# Nanobody mutations against a Bacteroidota antibiotic biosynthesis monooxygenase

The nanobody covers a mostly helical surface of an antibiotic biosynthesis monooxygenase from Bacteroidota, along with part of a neighbouring loop and strand. All structures and binding outcomes here are computed predictions, not measurements.

Target sequence: MKKLTIVAKLKAQKGKESETRKALEALIPITLKEEGCLEYRLHVNTDNEGEFMFYENWTSHDLWQKHMNNTHLQDFVAKMDQFVDGDIDLSTWFEG

Starting nanobody: EVQLVESGGGLVQAGGSLRLSCVASGITISTLTMAWYRQPPGNERDWVATIGVYFKLYADSVKGRFTVSRDNAKNTLYLQMNSLEPEDTATYYCWDPKHDIWGQGTLVTVSS

A model of the two together, with the target as the first chain:
């Protein structure tokens, strides 16, 4: 299985930037302990403090799919419409 | 207890379409990330598509031709397959990564 890179971008609703950042930061320590997680890093857009990007690396596509069903991710997804604006922009990559 | 049952496979000519179904029991799939895989004859299982709450992903070989979807009321995952090619011939499986459960598979044969 090839190492999988995930780029996930999202935007906080106006006035929800701090709440969104806290929710995203809370995912980091738990996700880093998951099987197959090699890297899980939160970034903030230099021009817009309400835009965030996760840069992730996983040992396999299958383990990333399991991550998407873990409780901490499902809890985030269940609440995100309260503070995230619009859809999350998710893309997958292989190292070139 | 948890079961996934695929159906809708069959013989179809190249260029044709099929819709596969995966009926789940013992779990509710509305908030799950679920996937379709396929196993061509004599080969290993290959990833086809993944559906989550806010995303859908497709293997390069099926992009633009296949669509994954779900009907929450029927607790059913679908794979719409259009513009089928002989290389799409395989047994198609749905997968629940959370419980690591696979269906029994449904055979799709695409004739040239």
């Amino acid at each position: 299985m090839k190492k999988l890179t995930i780029v996930a971008k999202l935007k906080a609703q106006k006035g929800k930037e701090s709440e969104t950042r806290k929710a995203l930061e809370a995912l980091i320590p738990i996700t880093l302990k998951e099987e197959g997680c090699l890297e899980y890093r939160l970034h903030v857009n230099t021009d817009n403090e309400g835009e965030f990007m996760f840069y992730e690396n996983w040992t396999s596509h299958d383990l990333w799919q399991k991550h998407m069903n873990n409780t901490h991710l499902q809890d985030f997804v269940a609440k995100m419409d309260q503070f995230v604006d619009g859809d999350i922009d998710l893309s997958t990559w292989f190292e070139g | 207890e948890v079961q996934l049952v695929e159906s809708g496979g069959g013989l179809v000519q190249a260029g044709g379409s099929l819709r596969l179904s995966c009926v789940a029991s013992g779990i509710t799939i509305s908030t799950l990330t679920m996937a379709w895989y396929r196993q061509p004859p004599g080969n290993e299982r290959d990833w086809v598509a993944t559906i989550g709450v806010y995303f859908k992903l497709y293997a390069d070989s099926v992009k633009g031709r296949f669509t994954v979807s779900r009907d929450n009321a029927k607790n059913t995952l679908y794979l719409q397959m259009n513009s089928l090619e002989p290389e799409d011939t395989a047994t198609y499986y749905c997968w629940d990564p959370k419980h690591d459960i696979w269906g029994q598979g449904t055979l799709v044969t695409v004739s040239s």

Numbering is sequential along each chain and follows no antibody scheme. At the start, the binder's CDR2 lies against target W64, M68, V77, M80, I88, L90 and T92, while CDR1, CDR3 and two framework residues meet a more polar stretch between target H61 and Q74. Each candidate is built from and compared with the reference, the best design so far. Mutations are always in the binder.

## A35L + P97Q

This candidate ranks far worse than the starting design. In the reference, binder A35 in CDR1 only grazes target Q65, and P97 in CDR3 rests against target Q65 and K66. The mutant cannot be placed reliably, so crowding by the larger side chains is only a possible explanation.

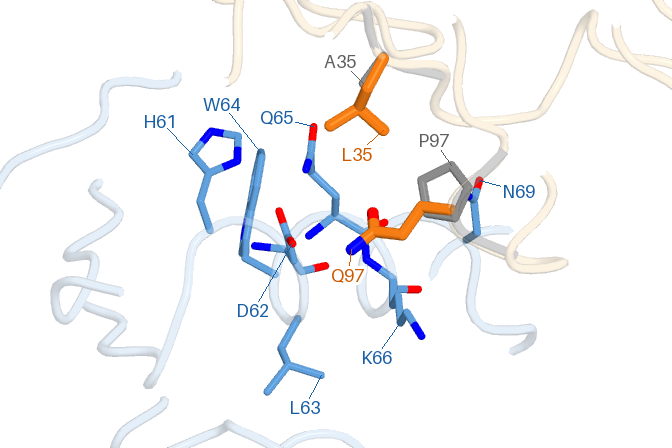
A35L + P97Q is overlaid on the reference pose near target D62, Q65 and K66, with old side chains gray, new ones orange and target residues blue. Each close-up shows one of several predicted models, with close polar atoms joined by dashes; the text follows the consensus of the predictions, so the two can differ.

## Y54R + K98E

The pair is predicted to weaken binding greatly. Binder Y54 in CDR2 covers target M68, V77, M80, I88 and L90. Arginine keeps M80, forms a salt bridge with target D81 and hydrogen bonds to the backbone at G86 and I88, which apparently cannot make up for the lost hydrophobic packing. In CDR3, binder E98 still touches target N69 but lacks the lysine's hydrogen bond to Q74.

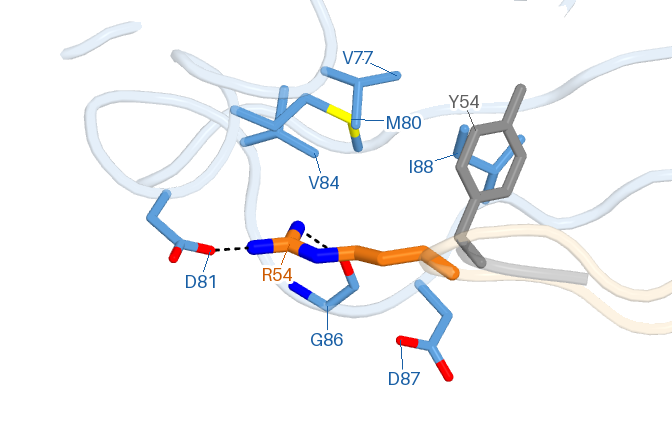
Y54R is shown with target M80, D81, G86 and I88.

## T50V + D100Y

A much weaker binder is expected from these mutations. Binder T50 in CDR2 hydrogen bonds to target Q65, and D100 in CDR3 forms a salt bridge with target K66. The candidate loses both and docks differently, with V50 just reaching target V77 and Y100 hydrogen bonding to target D75. Either mutation could drive the shift.

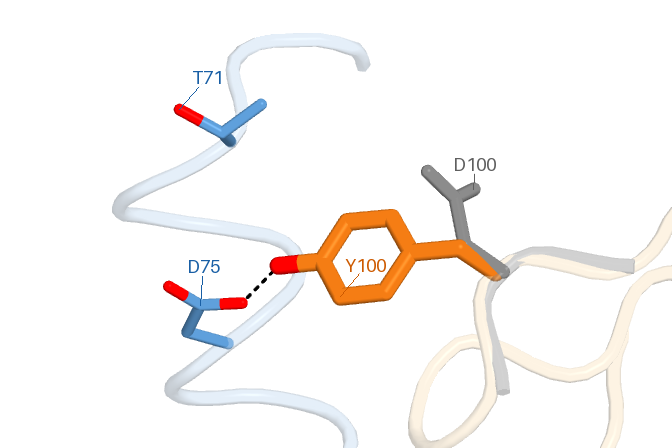
D100Y is shown near target T71 and D75, with the old binder overlaid on the new pose.

## T33V + A35S

These CDR1 mutations are predicted to strengthen binding, and both enter the reference. Binder V33 keeps the packing on target M68 and the backbone hydrogen bond to N69, and adds contact with Q65. Binder S35 offers a small hydroxyl that hydrogen bonds to Q65, which alanine hardly reaches. Elsewhere, binder T31 gains a hydrogen bond to target Q74, while binder T50 and K98 lose theirs to Q65 and Q74. The gain belongs to the pair as a whole.

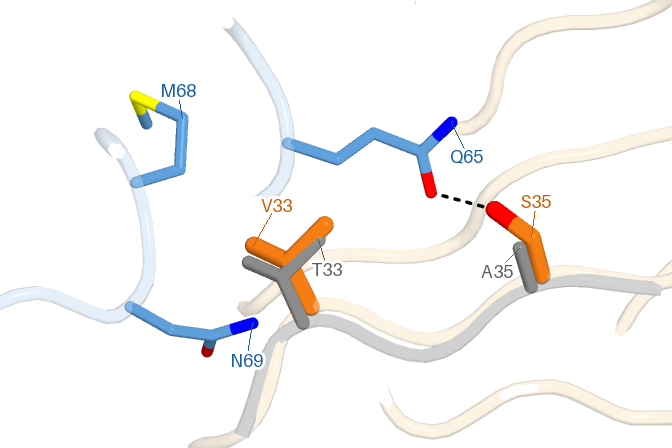
T33V + A35S is shown with target Q65, M68 and N69.

## V53S + P97Y

Against the new reference, this candidate ranks far worse. Binder V53 in CDR2 lies against target V77, and P97 against target Q65 and K66. Serine removes a nonpolar surface and tyrosine adds considerable bulk, but no dependable complex emerges to show which matters.

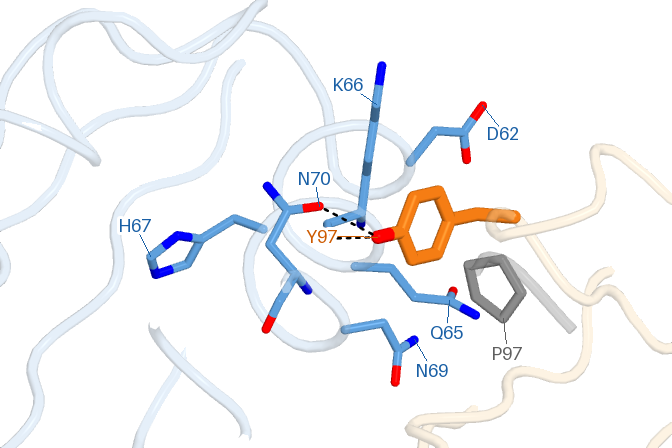
P97Y is shown among target D62, Q65, K66 and N69.

## V33A

On its own, V33A is predicted to weaken binding sharply. Alanine retains the backbone hydrogen bond to target N69 but gives up valine's packing against Q65 and M68, and binder T31 loses a hydrogen bond to target Q74. Valine's two methyl groups appear to fill useful space against the helix.

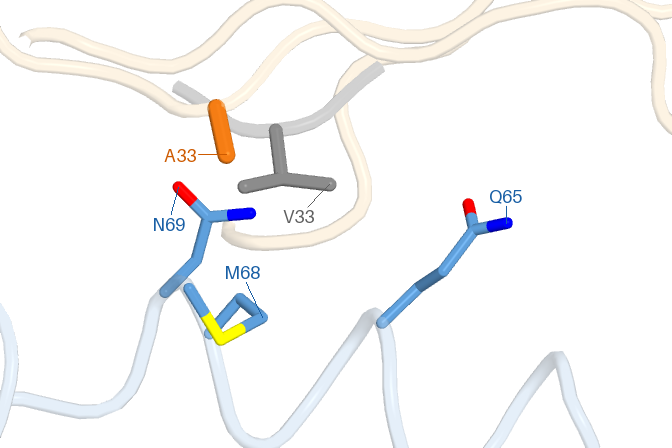
V33A is shown beside target Q65, M68 and N69.

## Y54P + L57A

This CDR2 candidate is expected to be a far weaker binder. In the current reference, binder Y54 touches target M80, and L57 sits against target W64, L90 and T92. The mutant has no trustworthy pose. Both mutations remove nonpolar surface, and proline may also distort the loop.

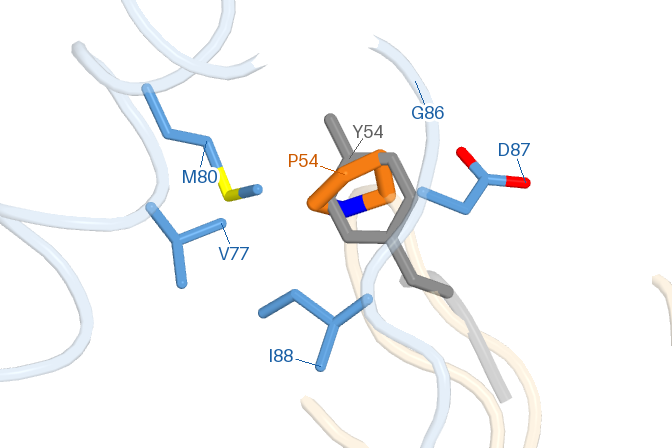
Y54P is shown near target V77, M80 and I88.

## L57I

L57I ranks better and becomes the reference. Isoleucine keeps leucine's contacts with target W64 and L90 but not T92. Binder Y54 gains a backbone-to-backbone hydrogen bond with target I88, while binder T31 loses a hydrogen bond to target Q74, and binder V33 and T50 stop packing against Q65. Branching nearer the backbone may settle CDR2 differently, though the contacts do not clearly explain the gain.

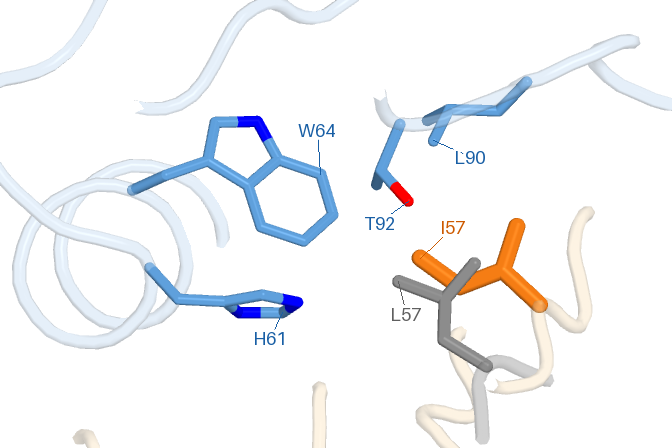
L57I is shown with target H61, W64, L90 and T92.

## L32P + Y54F

Together these are expected to give a stronger binder, and both are carried forward. In CDR1, binder L32 scarcely meets target N69, whereas proline rests on Q74. Binder F54 loses tyrosine's backbone hydrogen bond to target I88 but extends its packing from V77, M80 and I88 to include M68 and L90. A ring without a hydroxyl plausibly suits this nonpolar patch, although the two effects are not separated here. Among other shifts, binder P97 gains a backbone hydrogen bond to target K66, and binder T31 loses its own to Q74.

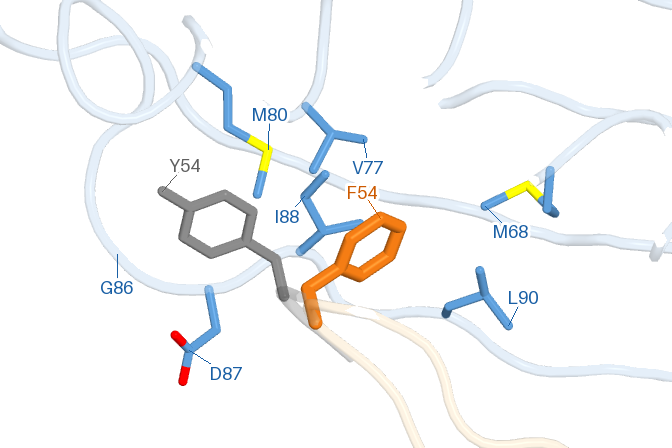
Y54F is shown among target M68, V77, M80, I88 and L90.

## V33Q + W95Y

The combination ranks far below the reference. Binder V33 fits against target M68 and N69, while W95 in CDR3 spans target D62, Q65 and K66. Glutamine is longer and more polar than valine, and tyrosine offers a smaller ring system than tryptophan. Either could spoil the fit, but the pose is too uncertain to tell.

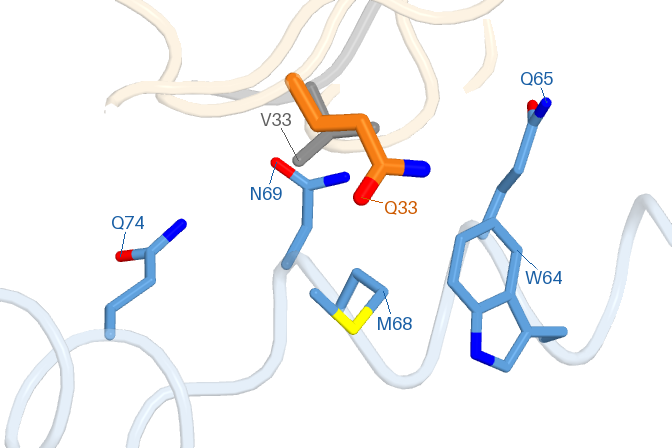
V33Q is shown near target Q65, M68, N69 and Q74.

## P97N

This single mutation is predicted to weaken binding severely. Binder P97 leans on target Q65 and makes a backbone hydrogen bond to K66, and with asparagine there is no reliable placement. Proline's compact, rigid ring may hold CDR3 in a shape that matches the helix.

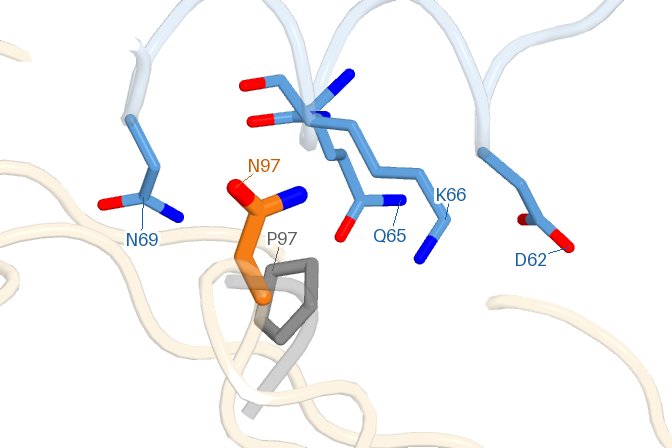
P97N is overlaid on the reference pose beside target D62, Q65, K66 and N69.

## V33F + I57L

The candidate is expected to be a much weaker binder. The reference has V33 against target M68 and N69, and I57 against target W64 and T92, while the mutant's contacts cannot be assigned. Leucine at binder position 57 is accommodated in earlier references, so the bulky ring at 33 is the likelier cause, though it is not tested alone.

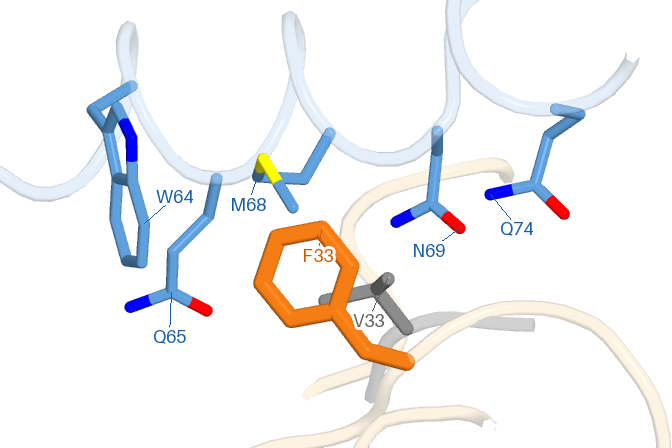
V33F is shown with target W64, Q65, M68 and N69.

## P32S

With P32S, the design ranks far worse. Serine loses proline's packing against target Q74 and only brushes N69, even as binder T31 regains its backbone hydrogen bond to Q74. This suggests that proline itself contributes, through its contact, by stiffening CDR1, or both.

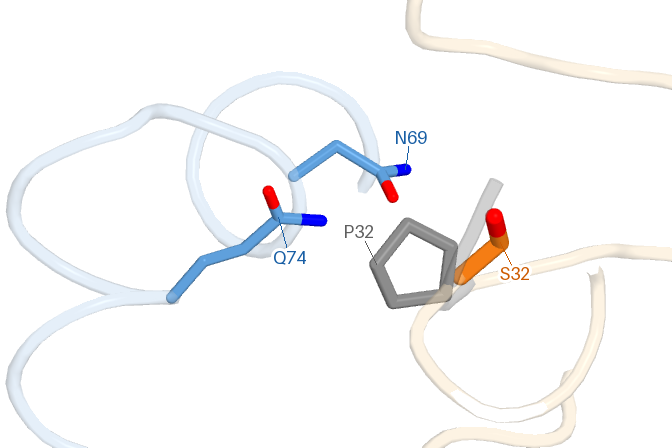
P32S is shown beside target N69 and Q74.

## P32R + S35A

These mutations are predicted to weaken binding by a wide margin. Binder R32 gives up the contact with target Q74 and hardly reaches N69, and A35 cannot make serine's hydrogen bond to target Q65. Binder T50 bonds to Q65 instead, while P97 loses its backbone bond to target K66. Both CDR1 losses may contribute.

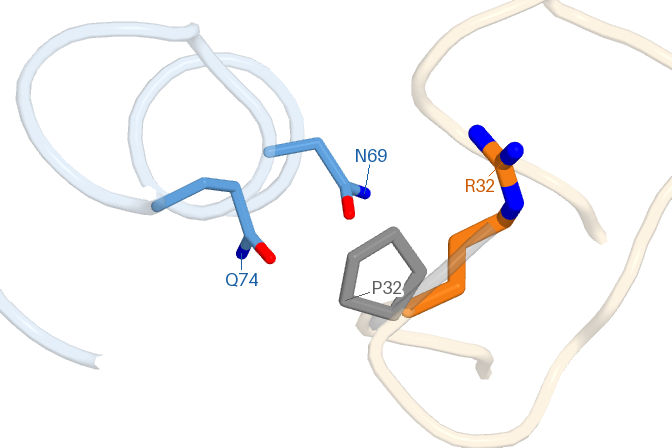
P32R is shown near target N69 and Q74.

## S35A + F54R

This pair ranks much worse than the reference. The hydrogen bond to target Q65 again passes from binder position 35 to T50. Of phenylalanine's hydrophobic packing, binder R54 retains only target M80, adding salt bridges to D81 and D87 and hydrogen bonds to the backbone at G86 and I88. As with Y54R, polar bonds at the rim seem a poor substitute for covering the patch.

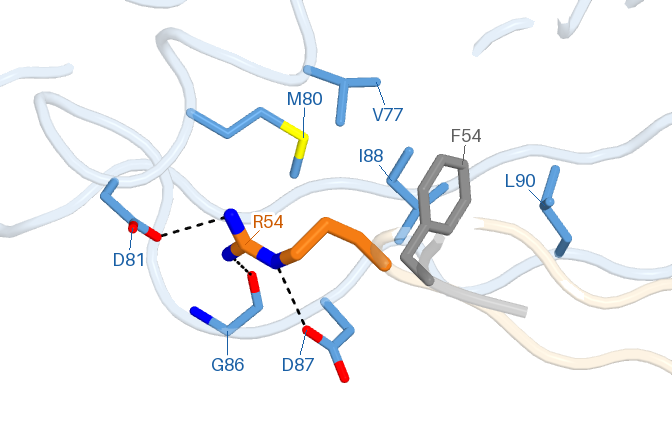
F54R is shown with target M80, D81, G86, D87 and I88.

## F54P

A far weaker binder is expected from F54P alone. Proline touches target M80 but leaves M68, V77, I88 and L90, and neighbouring binder F55 loses contact with target W64. The result supports a need for a large nonpolar side chain here, although a backbone effect is also possible.

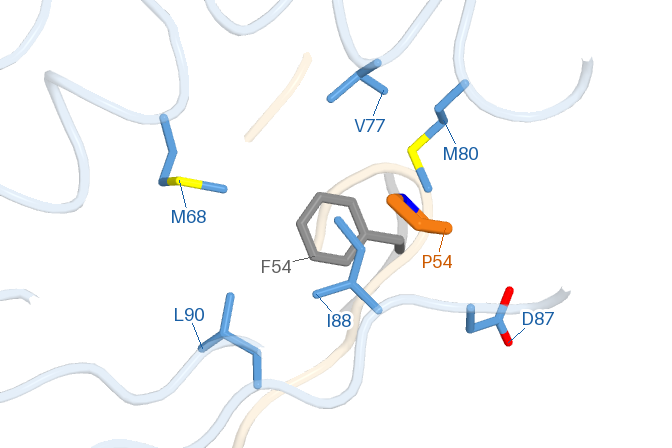
F54P is shown among target M68, V77, M80, I88 and L90.

## F54D + K98H

Binding is predicted to weaken greatly with this pair. In the reference, binder F54 covers the hydrophobic patch and K98 lies against target N69. The candidate yields no credible pose. Burying a short, charged aspartate in that patch is probably costly, and the histidine's share is unknown.

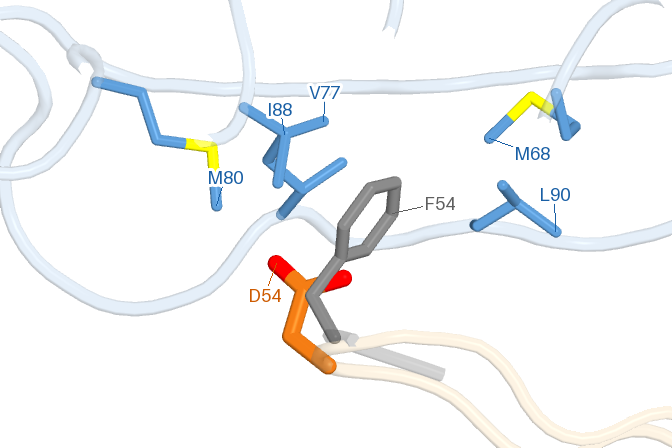
F54D is overlaid on the reference pose among target M68, V77, M80, I88 and L90.

## T31H + P97F

This candidate ranks far worse. Binder T31 in CDR1 makes only marginal contact with target N69, whereas P97 engages target Q65 and K66. The mutant's placement is uncertain, as with every other replacement of P97, which points to the loss of proline without clearing T31H.

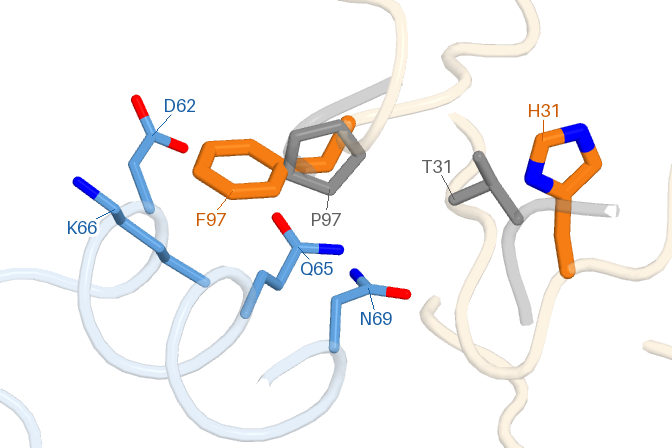
T31H + P97F is shown with target D62, Q65, K66 and N69.

## T33V + A35S + L57I + L32P + Y54F

The best design overall is the reference established by L32P + Y54F. It carries these five mutations, ranks far better than the start and has a confidently predicted interface.

Final nanobody: EVQLVESGGGLVQAGGSLRLSCVASGITISTPVMSWYRQPPGNERDWVATIGVFFKIYADSVKGRFTVSRDNAKNTLYLQMNSLEPEDTATYYCWDPKHDIWGQGTLVTVSS

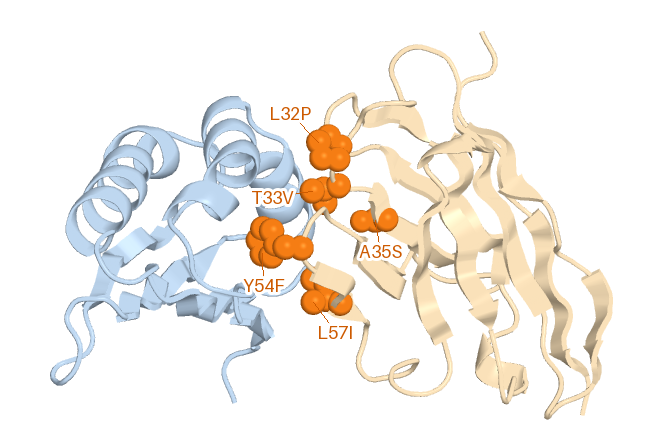
The whole complex is shown with the target pale blue, the binder pale orange and the side chains that differ from the start as orange spheres.

## What the predictions favor on this target

The predictions favor nonpolar CDR2 side chains over the target's hydrophobic patch. Binder position 54 does best with an aromatic ring, with phenylalanine covering target M68, V77, M80, I88 and L90. Around it, binder V53 meets target V77, F55 meets target W64 and M68, and I57, preferred over leucine, meets target W64 and T92.

Along the helices, compact binder residues are favored: proline at 32 against target Q74, valine at 33 against M68 and N69, serine at 35 hydrogen bonding to Q65, and proline at 97 against Q65 and K66. Binder W95 spans target D62, Q65 and K66, and binder K98 rests on N69, though neither is mutated alone. In the binder's framework, Y37 hydrogen bonds to target D62 and Q65 and W47 lies on target H61, with no alternatives tested.

The clearest changes to avoid are those that rank far worse alone: P32S, V33A, F54P and P97N. Paired mutations also argue, less directly, against charge at binder position 54, bulk at 33, 35 or 97, and exchanging hydrophobic coverage for salt bridges at the edge of the patch.